Sequence changes in a minibinder against Segniliparus purine nucleoside phosphorylase

The starting design is a helical minibinder of 70 residues, modelled against purine nucleoside phosphorylase from Segniliparus.

Target sequence: MSVAAGAAGDGRSLVADKTGVPESRFVWLGQIHSAAVAVVDELWPASDGPITIPQTDGVVTNLPGVVLAVLTADCVPVLARDAHAGVIGAAHAGRRGAQGGIARGLVAAMAGLGADPSRIEVSLGPCASGARYEVPAQMRDEVEAALPGSACVTETGAAGLDLRSGLARQLRDCGVRSVESSEVCTIGESSHFSHRRGDWERFATLIWMADGPSD

Starting binder sequence: MSYEEYRRRIEELMAENGGAVSIRQLFAHFGEGNMTEEDAEAIFRFLRERYGERYAQMKLRRFRRVLRRR

Backbone model:
């Protein structure tokens, strides 16, 4: 299992070069802050180049040598793997998608390819932290009802959301035993892009399974 | 069955599976081993409209392999 992260603003070719995987094997998403997940279980001709799946925020595959890519600045990049089953997943989990169950959907899609939730290892990456992610109190309560564990109070005493906390609980409710969560807050870190701070740039977070030495 | 009915049933299956469904799950749900051309056409029309032409063609390639075994 291989993972990588970095700035995406200079182009997808440059991101692909960092991995050593042909650009034609990249799966990108037309992210719309949904809970929608797609399944990539068949290769496409290399001459067609990378695929972008519209209106989709998560994707799973059982294909070695296929790179799954998600773009974030404050939303949660979710990486998931079942090394035994040879299944990986990636999701862009913003407030709406997390509330809509994108983590549950990611696990279900991986299980449809043969993964076992109890073997799935999940990484929740840098995002807007609960300490800094202020929202209106009504919004916090609505999200908490759908994503228990997400409601918090920010460092300034305002209503806040901790999406990593809510996502981790949703994943555990699905039977996932291994959830690692970054402590990095993108809002508070100048080395990370943040939509809330006004940045237009995004990070690409990538996961893939190696084809083996002969590739 | 009308396309609108196919669409509704596919969307219900997706909702039951967290918003995602594999082509295998679709064929199991509708075909039960006896997929018709009408079923296949409806499924690939749905995939094209929901996930785009590139995604639908990828799934169609897999489907054609399954049919040719017969």

The binder sits on a patch of strands and loops, mainly through helix 4. Along that helix, R54 meets the target loop around D48, Y55 and M58 lie against the target stretch from A38 to E42, and K59, R62 and R65 pair with the acidic target residues D41 or E42. Binder R61 reaches target L43 and P45. Further contacts come from R50 and Y51 in binder helix 3 and from A20 in a binder loop.

All structures here are predicted, and each outcome is judged from the computed interface, not measured. Each variant is made from and compared with the template, meaning the best design so far.

1. R50T changes a helix 3 arginine that hydrogen bonds to the backbone of target P54 and Q55 and rests against Q55. The calculation disfavors it, and R50 stays. The variant cannot be placed reliably on the target, so its contacts are unknown. Threonine is probably too short to reach the same backbone.

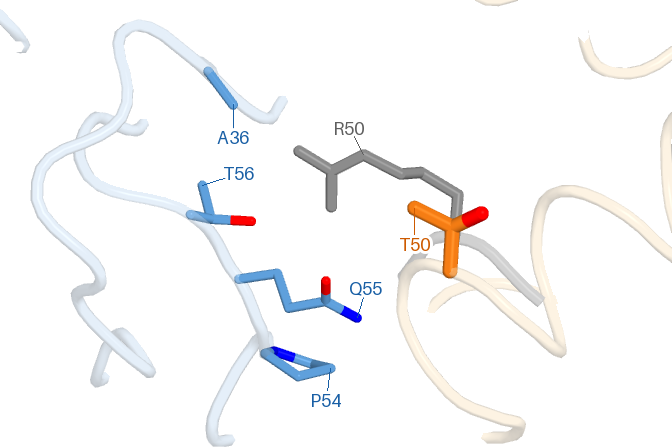
R50T near target A36, P54, Q55 and T56, with the old side chain in gray, the new one in orange and target residues in blue. Each close-up shows one of several predicted models, with close polar atoms joined by dashes; a bond that most other predictions lack is treated as absent in the text.

2. R62K alters a helix 4 residue that lies against target E42 and forms a salt bridge with it. The result is about even, and the template is unchanged. Lysine touches target D41 and E42 without the bridge, which suggests that this particular charge pair is dispensable.

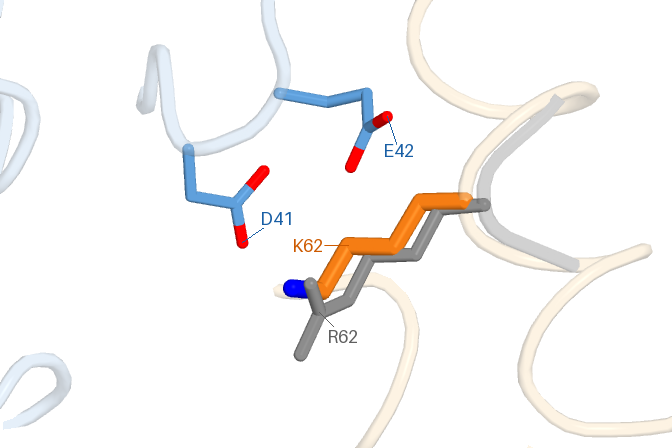
R62K beside target D41 and E42.

3. R54L replaces the helix 4 arginine that contacts target D48 and I51 and hydrogen bonds to the backbone of target D48, G49 and P50. This change is disfavored and dropped. Leucine still touches D48 and I51, but its side chain cannot donate hydrogen bonds. The likely cost is the lost polar hold on the target loop.

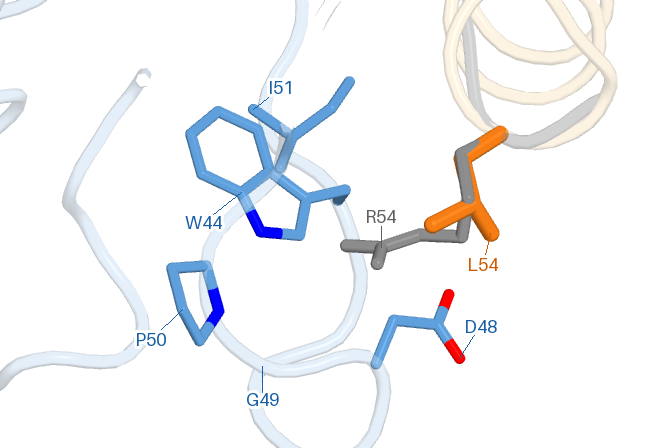
R54L with target W44 and D48 through I51.

4. Y55S changes a helix 4 tyrosine that lies over target A38, V39 and I53 and hydrogen bonds to the V39 backbone. The calculation strongly disfavors the variant, so Y55 is kept. No dependable binding arrangement emerges. Serine has a hydroxyl too, but presumably lacks both the reach and the nonpolar surface that the ring supplies.

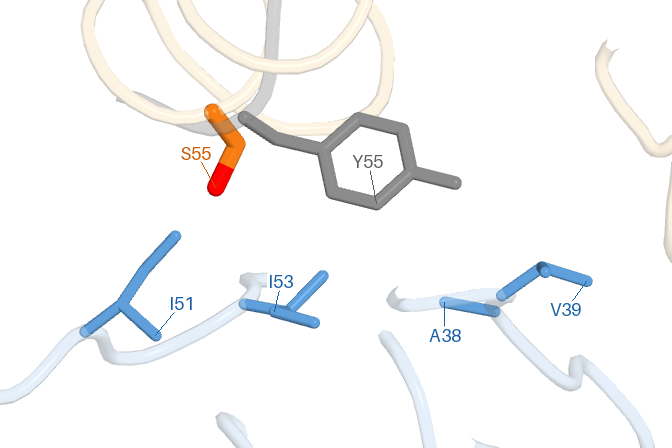
Y55S, laid onto the template's pose, with target A38, V39, I51 and I53.

5. G19V adds a side chain at a binder loop position that grazes target A36 and V37. It is neither favored nor disfavored, and is not carried forward. Valine only brushes V37, while neighboring binder A20 gains a backbone-to-backbone hydrogen bond with that residue. An added contact need not improve the interface as a whole.

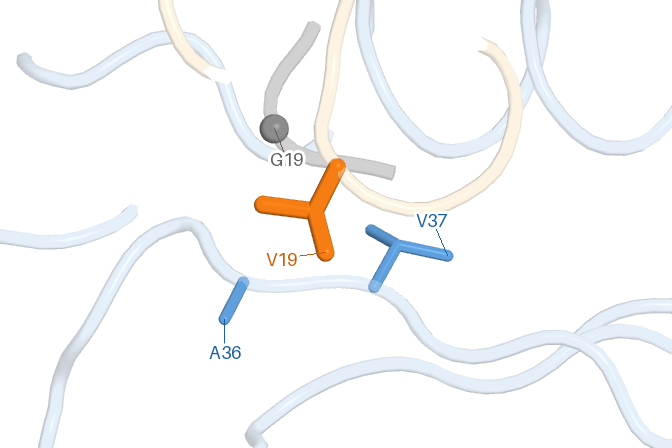
G19V next to target A36 and V37.

6. M58N puts an amide in place of the helix 4 methionine that rests on target V40 and E42. The variant is disfavored and set aside. Its position on the target is uncertain, but a shorter, polar side chain is plausibly a poor substitute against the nonpolar V40.

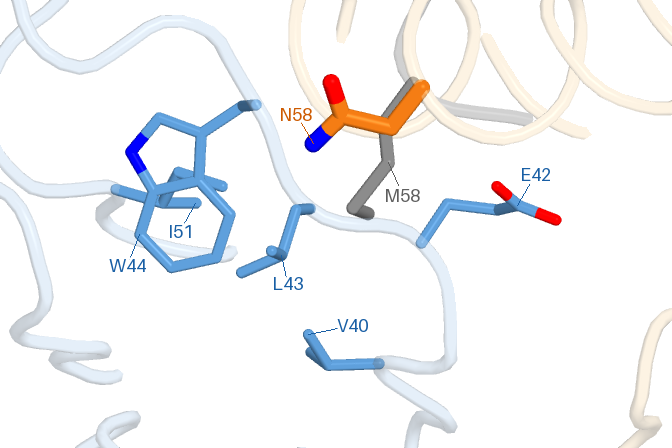
M58N among target V40, E42, L43, W44 and I51.

7. M58R puts a long, positive side chain at the same site, where methionine meets target V40 and E42. It is strongly disfavored, and methionine remains. Again the model finds no trustworthy placement. Although E42 is acidic, the site seems to call for nonpolar packing, and partly burying a charge there may be costly.

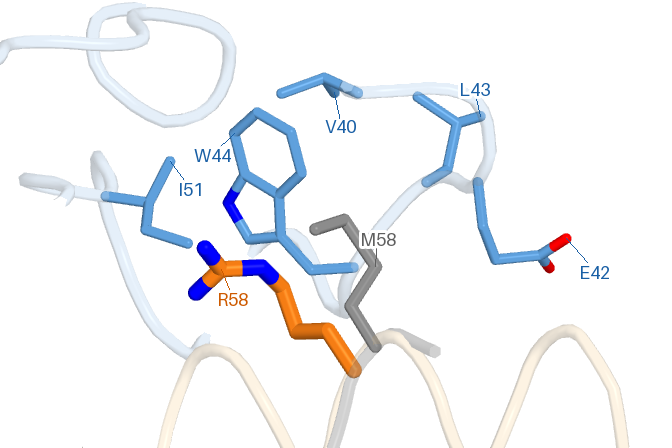
M58R, laid onto the template's pose, with target V40, E42, L43, W44 and I51.

8. V21Y enlarges a binder loop residue that is in marginal contact with target V39. The calculation is indifferent, and the template stands. Tyrosine makes similarly faint contact, though binder A20 now also meets target A109. The ring apparently finds little extra surface to cover.

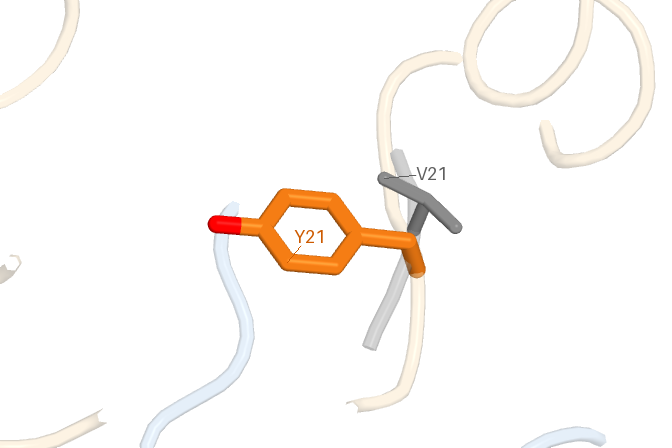
V21Y, with no target residue near enough to draw.

9. R24S shortens a helix 2 residue that has no consistent contact with the target. The calculation favors it, and it becomes the template. Serine only skims target D41, but adjacent binder I23 now rests on D41 and makes a backbone hydrogen bond to it. Binder R50 loses its bond to target Q55, and binder R65 its salt bridge with target E42. The benefit may be indirect, with the start of helix 2 settling closer to the target.

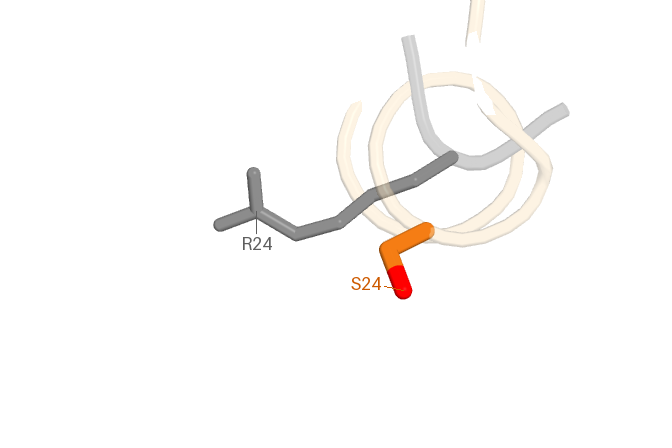
R24S, with no target residue within drawing range.

10. M58L exchanges the methionine, which in this template contacts target V40, E42, W44 and I51, for another nonpolar residue. The change is strongly disfavored and is not kept. Leucine retains all these partners except V40. Binder I23 comes away from target D41 and binder R62 loses its bridge to target E42, while binder R50, Y55 and R61 pick up contacts. Taken with the asparagine and arginine results, this suggests that being nonpolar is not enough and that methionine's flexible, unbranched shape matters.

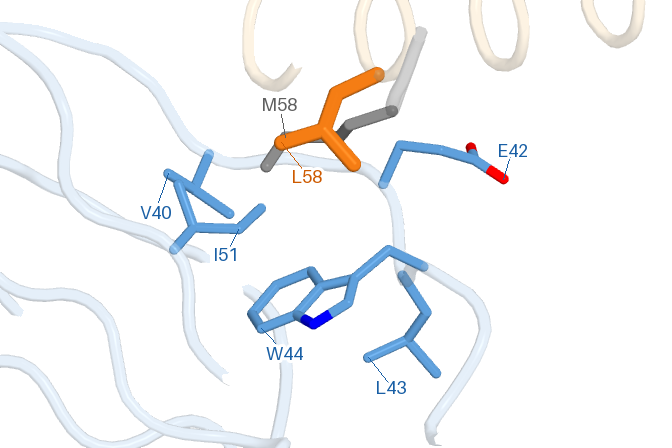
M58L among target V40, E42, L43, W44 and I51.

11. N17D places a negative charge at a binder loop position that lightly touches target A108 and A109. The calculation disfavors it, so N17 stays. Aspartate grazes target G105 instead. Binder I23 loses its hold on target D41, while binder R50 gains contacts with target P54 and Q55. The binder may be shifting away from its helix 2 contact, though the faint local contacts do not show why.

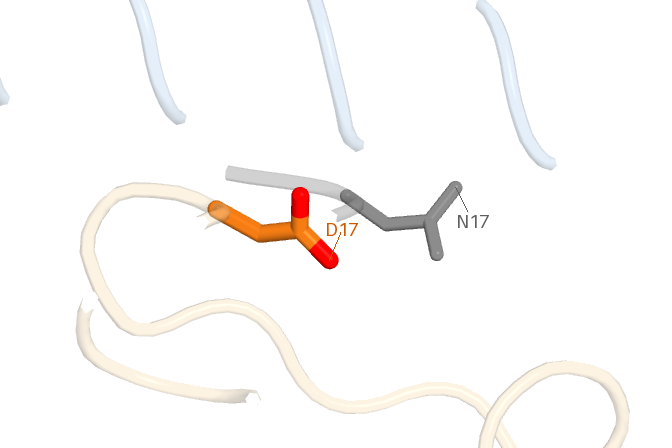
N17D, with no target residue close enough to appear.

12. F44Y adds a hydroxyl to a helix 3 ring that makes no regular contact with the target. This variant is favored and becomes the template, carrying R24S with it. The tyrosine also stays off the target, but binder Y55 regains contact with target A38 and binder R65 recovers its bridge to target E42. No direct contact explains the gain; a small adjustment among the binder's helices is one possibility.

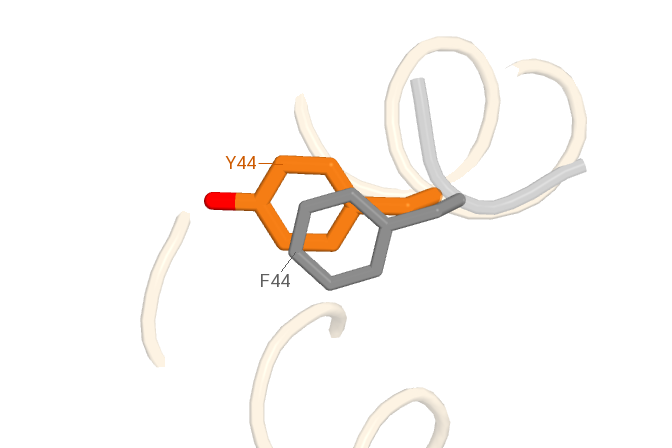
F44Y, with no target residue near enough to show.

13. K59F replaces a helix 4 lysine that hydrogen bonds to the backbone of target V39 and forms a salt bridge with target D41. The calculation favors the change, and it joins R24S and F44Y in the template. Phenylalanine has no persistent target contact. Instead, binder S22 meets target V39, binder S24 makes a backbone hydrogen bond to D41, and binder I23 moves its packing from D41 to target E42. Binder Y55 loses contact with target A38 and I53. Removing the lysine may free V39 and D41 to engage the start of helix 2.

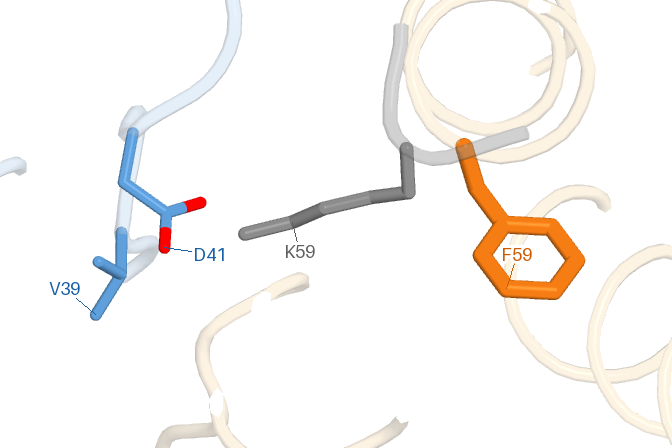
K59F with target V39 and D41.

14. Y55T substitutes a small, branched residue for the tyrosine, which now lies against target V39 and bonds to its backbone. It is strongly disfavored, leaving the template as it is. Threonine makes no lasting contact with the target. As with serine, a hydroxyl on a short side chain seems unable to span the gap that tyrosine crosses.

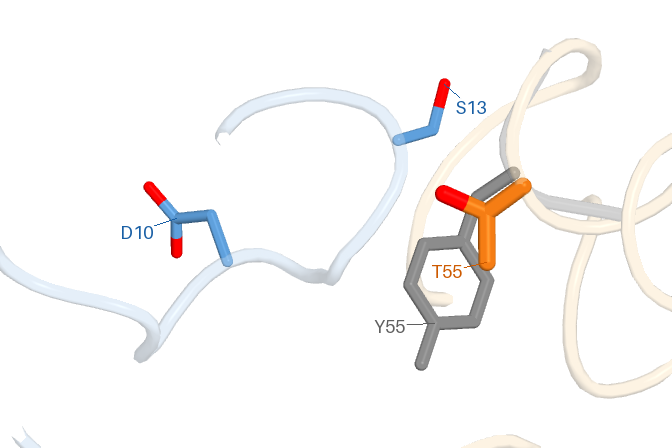
Y55T, with the template binder laid onto the new pose and target D10 and S13 drawn.

15. R9K swaps one positive residue for another in helix 1, where arginine has no stable target contact. The calculation shows no real preference, and R9 is retained. Lysine likewise stays out of the interface, as might be expected for a conservative change at this site.

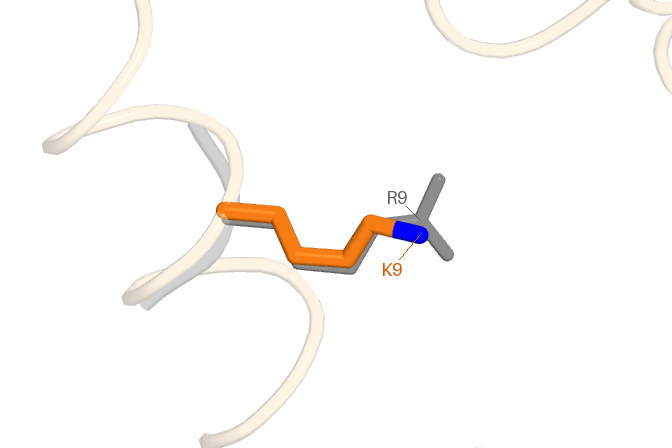
R9K, with no target residue within drawing range.

16. S24R restores the original arginine where serine now hydrogen bonds to target D41 through both backbone and side chain. The two designs come out about level, and S24 stays. Arginine keeps the backbone bond and lies against D41. Serine's earlier advantage therefore appears to depend on context: with F44Y and K59F present, helix 2 can engage with either residue.

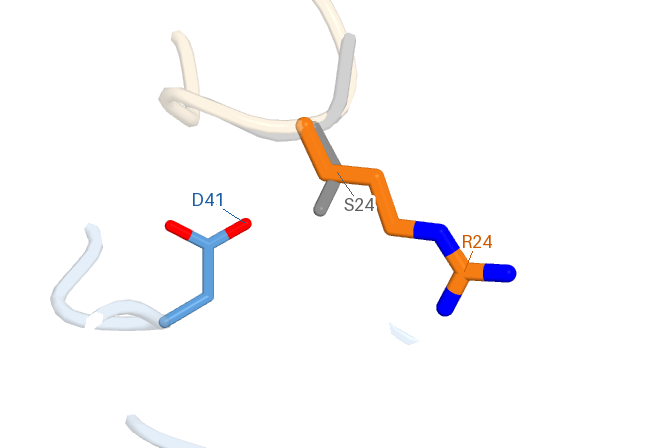
S24R beside target D41.

17. A20N puts a larger, polar residue at the binder loop position that rests on target V37. The calculation disfavors it, and alanine is kept. Asparagine contacts target V39 and A109 instead. Binder Y51 loses a hydrogen bond to the V37 backbone, and target E42 loses both its packing with binder I23 and its bridge with binder R62. The extra bulk probably displaces the loop and disturbs these other contacts.

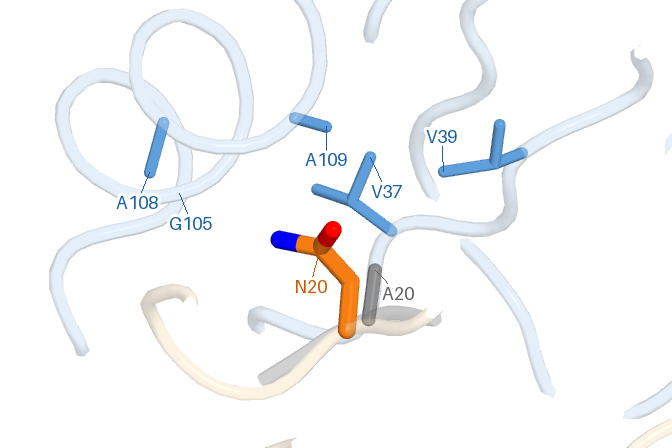
A20N with target V37, V39, G105, A108 and A109.

The best design overall is variant 13, which combines R24S, F44Y and K59F. The calculation strongly favors it over the start, and its interface is predicted with confidence.

Final binder sequence: MSYEEYRRRIEELMAENGGAVSISQLFAHFGEGNMTEEDAEAIYRFLRERYGERYAQMFLRRFRRVLRRR

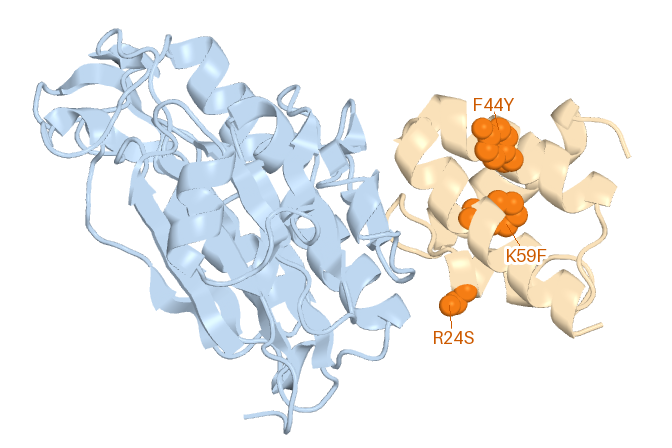
The final complex, with the target in pale blue, the binder in pale orange and the side chains that differ from the start as orange spheres.

Against this target, the predictions favor a binder that combines closely fitted packing with hydrogen bonds to exposed backbone. Helix 4 carries much of this: tyrosine at 55 reaches target V39, methionine at 58 fits against target E42, W44 and I51, and arginine at 54 bonds to the target loop from D48 to P50. A small alanine at binder position 20 suits target V37. Binder Y51, R61 and R65 also contact the target, but no variant tests them.

Around target D41 and E42, the predictions favor contact from binder S22, I23 and S24, including backbone hydrogen bonds. They prefer tyrosine at binder position 44 and phenylalanine over the salt-bridging lysine at 59, both apparently for indirect reasons, so an acidic patch does not reward every positive partner. The binder changes they disfavor are short side chains at 55, polar, charged or branched replacements at 58, leucine at 54, threonine at 50, asparagine at 20 and aspartate at 17.